# Side-chain replacements in a minibinder against Rv0034

The target is the uncharacterized protein Rv0034 from Mycobacterium tuberculosis.

Target sequence: MTDDADLDLVRRTFAAFARGDLAELTQCFAPDVEQFVPGKHALAGVFRGVDNVVACLGDTAAAADGTMTVTLEDVLSNTDGQVIAVYRLRASRAGKVLDQREAILVTVAGGRITRLSEFYADPAATESFWA

Starting binder sequence: SDDDENVEKRIKLINFIKWLLFKTIIRLAEAEDDDDEEAKEEFKLIIKVLKEVLKFVEENPDKRAIKRFLRRLKRKYDNEEIDAILRVMLTMLN

Folding the sequences together gives this model.
Amino acid sequence: MTDDADLDLVRRTFAAFARGDLAELTQCFAPDVEQFVPGKHALAGVFRGVDNVVACLGDTAAAADGTMTVTLEDVLSNTDGQVIAVYRLRASRAGKVLDQREAILVTVAGGRITRLSEFYADPAATESFWA
Amino acid sequence: SDDDENVEKRIKLINFIKWLLFKTIIRLAEAEDDDDEEAKEEFKLIIKVLKEVLKFVEENPDKRAIKRFLRRLKRKYDNEEIDAILRVMLTMLN
């Protein structure tokens, strides 16, 4: 897998999520993919398996009452199948607003995403928003 | 408690269905603008299925009944996207 292919895979994944295309999302992930969502809120945790990861992504989007937008700002790769996606998340729920830059460290192997680790510019704001 | 957890899962499922309906309605509108008849028919079918599921879930609080209904729909439709949607919904109820 070339660096360009890894970048395109991550761009494809973000686009599929934006459309709500669950079949395409499922195809982007390895069957045993792992996702780390930091924090102590109800949506936080470690999710293993493609169906669980897709459910987590959809549950998060649904919790924001259709207000969630994710604007991809940059996708950078290194030499070992790792991609950093930097994006801006905007959402509102229950009278609260979240608007911050986030990052995801993505591991790619065999043309599919095997690991996702999320990082937030403001972890305390994230905790409050998803509480 | 188990009852609170099941109520929460049902609410999350309802919100998930509404989110997918919203996204699929937008995709249908885009397919209409593009004159893409195949995509239009697919998104109309997905919307129909989502509405059937939403109605059932809103009328039936029993998690086991909802899971049986979703499994029945999975067998009824031979469509990759509907299958993915229903599979994820079943996962949300576990």

Every structure and binding effect described here is computed rather than measured.

## K23Q

The K23Q mutant ranks lower than its parent, the starting design. Lys23, on binder helix 1, hydrogen-bonds to the backbone of target Ala18 and lies against Arg19 and Gly20. Glutamine keeps only the Arg19 contact, perhaps because this shorter, neutral side chain cannot reach the backbone as lysine does. Binder Lys12 also loses its salt bridge to target Asp59, and new contacts elsewhere do not compensate. Lys23 stays.

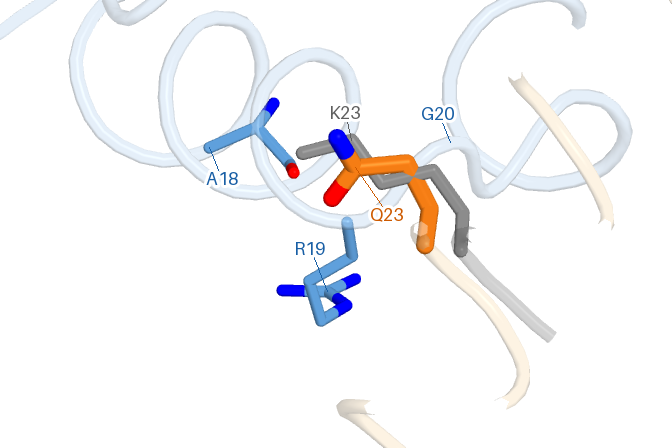
K23Q beside target Ala18, Arg19 and Gly20, with the old side chain gray, the new one orange and target residues blue. Each close-up shows one of several predicted models, with close polar atoms joined by dashes; the text goes by what most predictions agree on, which may be fewer bonds.

## A84V

Predicted binding is improved by A84V. On binder helix 4, both alanine and valine rest against target Leu22 and Ala23. Since the partners are the same, the gain probably comes from valine's extra carbons filling the space over this nonpolar patch more completely. This mutant becomes the parent.

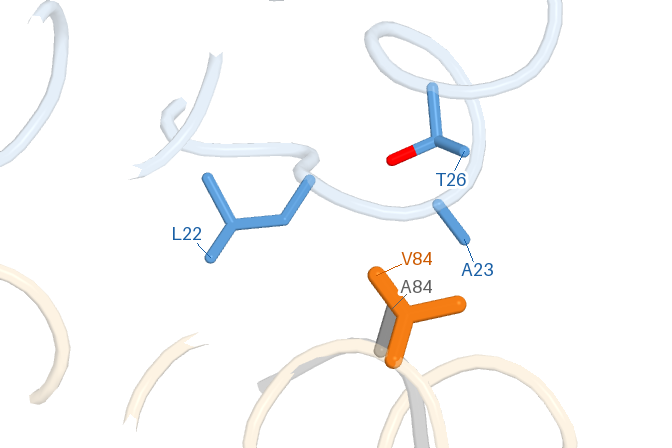
A84V with target Leu22, Ala23 and Thr26.

## L28A

L28A leaves predicted binding essentially unchanged. Neither leucine nor alanine at this helix 1 position makes lasting contact with the target, which may be why trimming it matters little. Binder Glu80 loses its hydrogen bond to target Gln27 at no evident cost. The parent keeps Leu28.

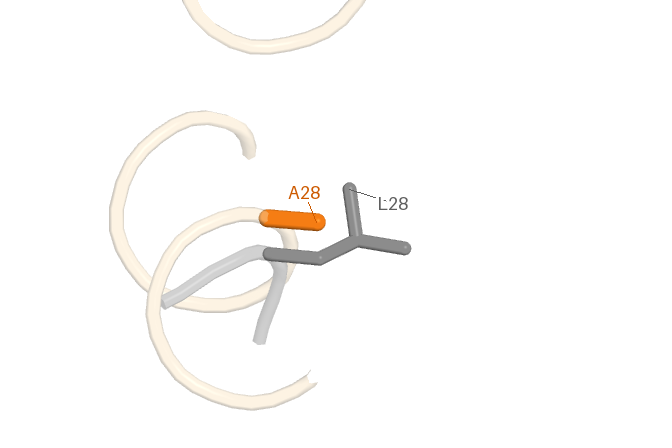
L28A, with no target residue near enough to draw.

## V88W

The calculation strongly disfavors V88W. In the parent, Val88 on helix 4 sits against Val54 and Ala55 of a target helix. With tryptophan, the binder cannot be placed reliably, so there are no new contacts to interpret. A likely explanation is that the large indole ring does not fit where the two helices approach closely. Val88 is retained.

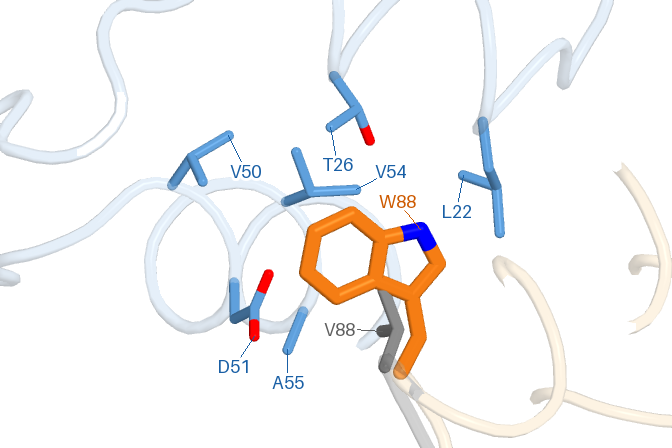
V88W among target residues including Leu22, Asp51, Val54 and Ala55.

## N15K/T91V

With N15K/T91V, the modelled interaction gets stronger. Asn15 on binder helix 1 only grazes target Ala62, whereas the longer, positively charged lysine forms a salt bridge with target Asp65. On helix 4, Val91 keeps threonine's contacts with target Asp51 and Asn52, exchanging a hydroxyl for a methyl within much the same shape.

The new charge pair could help, as could having one less polar group to bury, but the two effects cannot be separated here. Both replacements enter the parent.

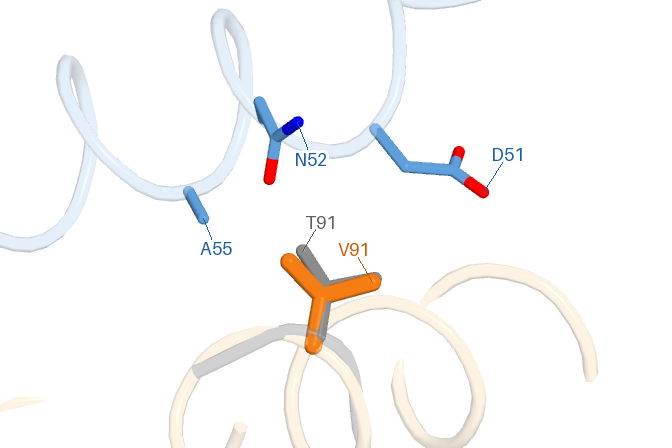
T91V beside target Asp51, Asn52 and Ala55.

## F22Q

F22Q ranks higher than the parent. Phe22 on binder helix 1 has no consistent target partner, while glutamine brushes Gly66 in a target loop. Elsewhere, binder Lys15 gains contact with target Ala62, binder Lys23 settles against target Ala18, and binder Glu80 regains a hydrogen bond to target Gln27 that the previous step removed.

A flexible polar side chain may suit this loop edge better than an aromatic ring, although so light a touch does not fully explain the gain. Gln22 is carried forward.

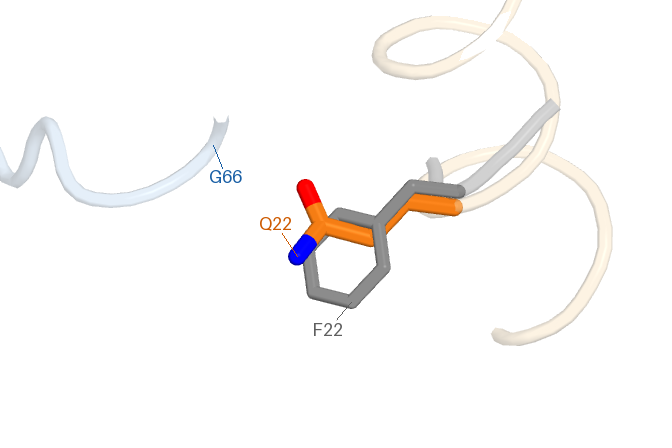
F22Q near target Gly66.

## D4A/K12R/M92F

Predicted binding is slightly improved in the D4A/K12R/M92F mutant. Position 4 on binder helix 1 has no stable target contact before or after. Further along that helix, Arg12 preserves the salt bridge that lysine makes with target Asp59. On helix 4, Phe92 lies against target Ala55 and Asp59, as methionine does.

With the same partners throughout, the contacts do not reveal which replacement supplies the small gain. All three pass into the parent.

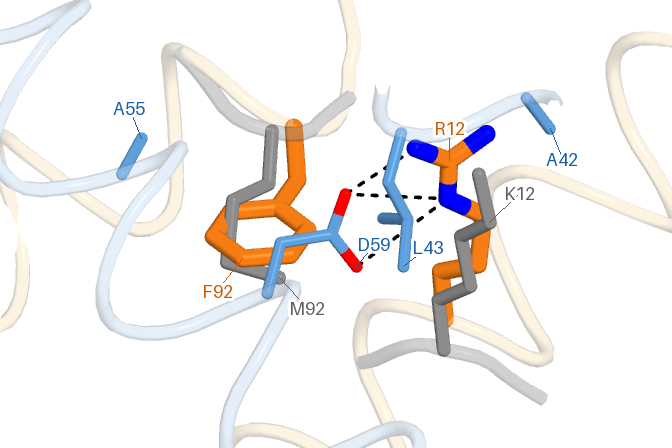
M92F and K12R with target Ala42, Leu43, Ala55 and Asp59.

## K48D/R64Q

K48D/R64Q ranks about level with the parent. These positions lie on binder helices 2 and 3, and neither engages the target in either form. The pair makes the binder appreciably more negative, so the result suggests that charge here matters little. Binder Trp19 picks up a contact with target Phe17 without apparent benefit. Neither replacement is kept.

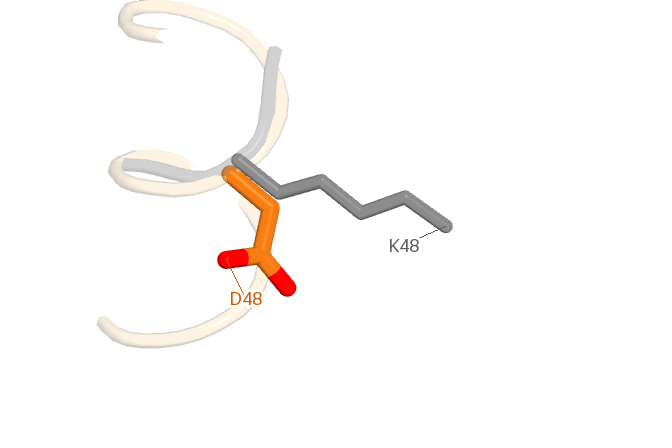
K48D, with no target residue close enough to show.

## I85M

The modelled interaction is about as strong with I85M as without it. Isoleucine and methionine at this helix 4 position both touch target Leu22. One is branched and the other linear and flexible, so nonpolar character may count for more here than exact shape. Ile85 remains in the parent.

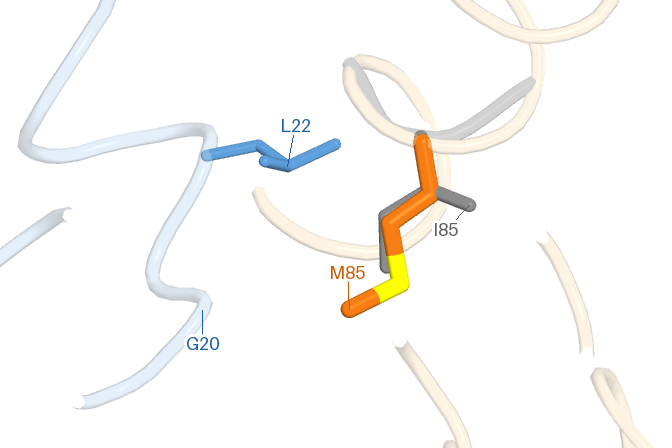
I85M beside target Gly20 and Leu22.

## F92Y

F92Y slightly reduces predicted binding. Tyrosine keeps phenylalanine's contacts with target Ala55 and Asp59, and adds hydrogen bonds to Asp59 and the Ala55 backbone. Meanwhile, binder Lys15 loses its salt bridge to target Asp65, and binder Trp19 loses contact with target Leu22 and Gly58, though it gains Phe17.

Extra hydrogen bonds need not bring a net gain. A hydroxyl must give up water to enter an interface, and accommodating this one may disturb the fit of helix 1. Phe92 stays.

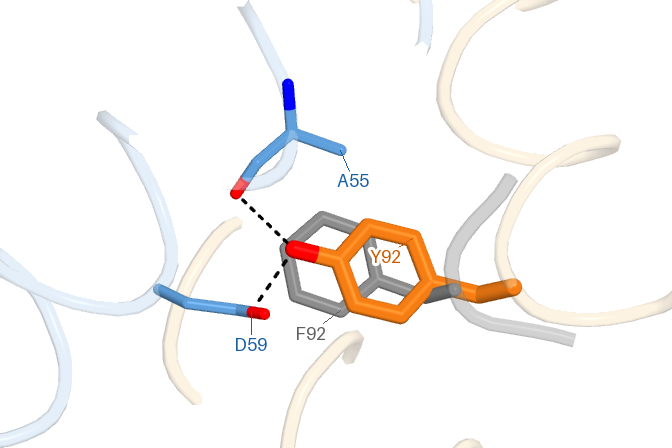
F92Y with target Ala55 and Asp59.

## F16N/R27Y/V84Y

The F16N/R27Y/V84Y mutant ranks far lower than the parent. On the parent's helix 1, Phe16 touches target Leu22 and Gly58, while Arg27 lies along target Arg19 and forms a salt bridge with Asp21. Binder Val84 covers target Leu22 and Ala23.

The mutant's placement is too uncertain for its contacts to be trusted. Asparagine removes a nonpolar ring, Tyr27 removes a positive charge, and Tyr84 adds considerable bulk. Any of these could contribute, and none is carried forward.

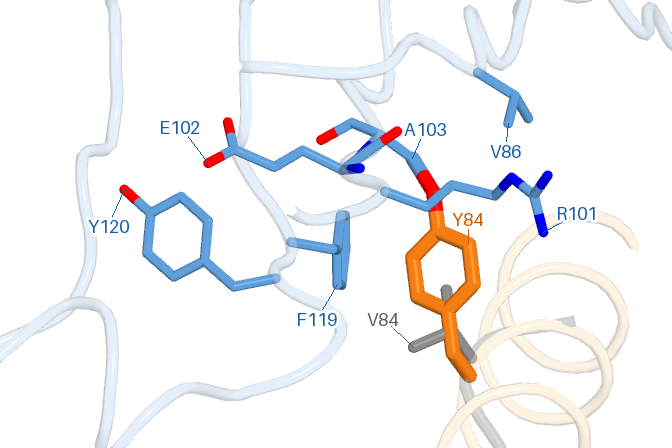
V84Y, with the parent overlaid on the mutant's pose, near target Val86, Arg101, Glu102, Ala103, Phe119 and Tyr120.

## Q22R/F92L

Q22R/F92L makes no clear difference to predicted binding. In the current parent, Gln22 hydrogen-bonds to the backbone of target Gly66, whereas arginine only skims Asp65 and Gly66. Binder Leu92 keeps the contacts with target Ala55 and Asp59, hinting that an aromatic ring is not essential there. Opposing effects could also be cancelling out. The parent retains Gln22 and Phe92.

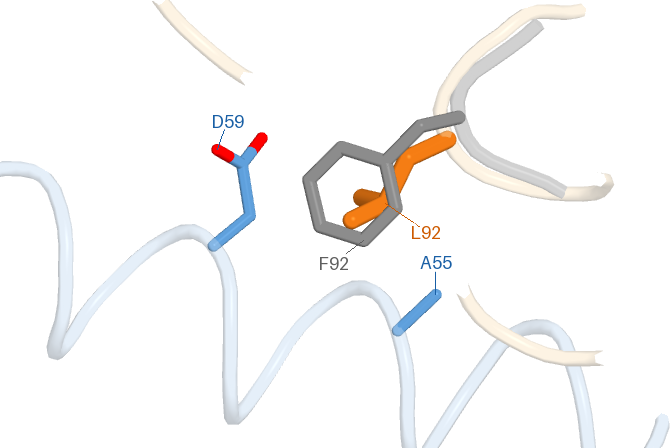
F92L beside target Ala55 and Asp59.

## V84I

The calculation neither favors nor disfavors V84I. Isoleucine meets target Leu22 and Ala23 just as valine does, while binder Phe16 and Trp19 both lose touch with Leu22. The extra carbon seems to be tolerated, but any local benefit may be offset by looser packing nearby. Val84 is kept.

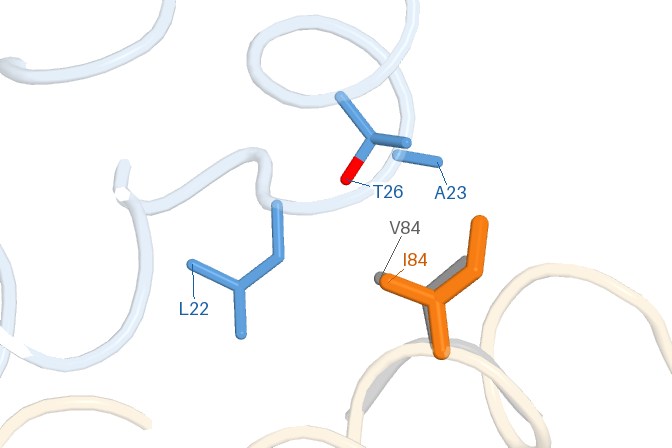
V84I with target Leu22, Ala23 and Thr26.

## V84M/I85S

The modelled interaction gets slightly weaker with V84M/I85S. Binder Met84 keeps valine's partners, target Leu22 and Ala23, and also reaches Thr26. The small, polar Ser85, however, hardly reaches the target Leu22 that isoleucine covers. Binder Phe16 and Trp19 lose that contact too, while binder Glu81 gains hydrogen bonds to the nearby target backbone.

Poorer burial of Leu22 is a plausible cause, though neither replacement is tested alone. The parent is unchanged.

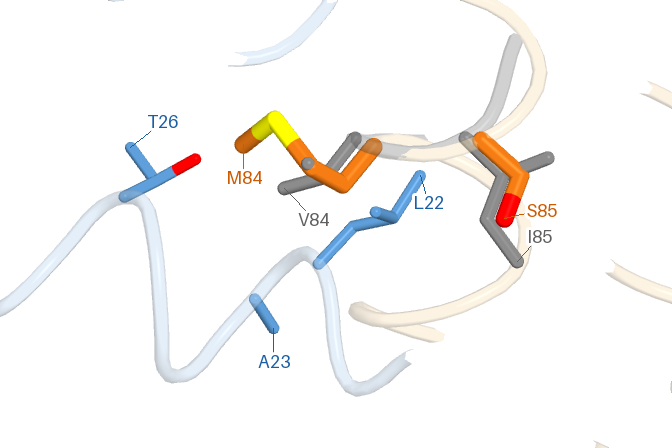
V84M/I85S beside target Leu22, Ala23 and Thr26.

## D4A/K12R/N15K/F22Q/A84V/T91V/M92F

The best design overall carries these seven replacements. It ranks far higher than the starting binder, and its interface is predicted with confidence.

Final binder sequence: SDDAENVEKRIRLIKFIKWLLQKTIIRLAEAEDDDDEEAKEEFKLIIKVLKEVLKFVEENPDKRAIKRFLRRLKRKYDNEEIDVILRVMLVFLN

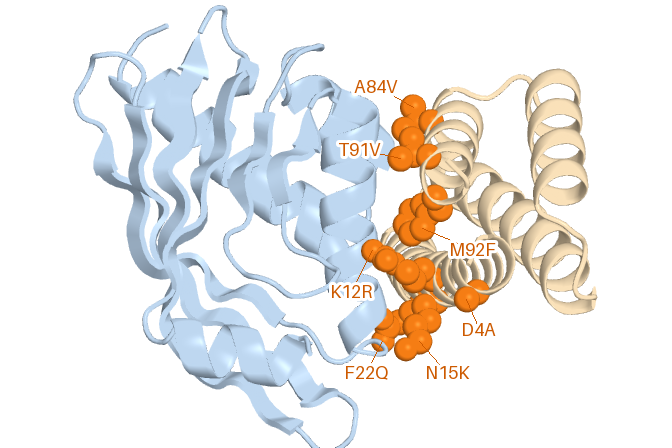
The final complex, with the target pale blue, the binder pale orange and side chains that differ from the start as orange spheres.

## What Rv0034 wants from a binder

The predictions favor a nonpolar face formed by binder helices 1 and 4. Binder Phe16, Trp19, Leu20, Val84, Ile85 and Val88 surround target Leu22, while Val88, Val91 and Phe92 cover target Ala55. Position 84 does better with valine or isoleucine than with alanine, and position 85 accepts isoleucine or methionine. Compact valine suits position 88, and phenylalanine, or possibly leucine, suits position 92.

Around this core, the favored design places long polar side chains. Binder Arg12, Lys15, Arg27 and Arg87 pair with target Asp59, Asp65, Asp21 and Asp51, respectively, although no mutant isolates the value of these salt bridges. Binder Gln22 and Lys23 hydrogen-bond to the target backbone at Gly66 and Ala18, and single replacements support both choices.

The calculations argue most clearly against tryptophan's bulk at binder position 88, plainly against glutamine at 23, and mildly against a tyrosine hydroxyl at 92. Combined replacements that put small polar side chains next to target Leu22 are also disfavored, so the predictions point toward keeping that residue covered by nonpolar groups.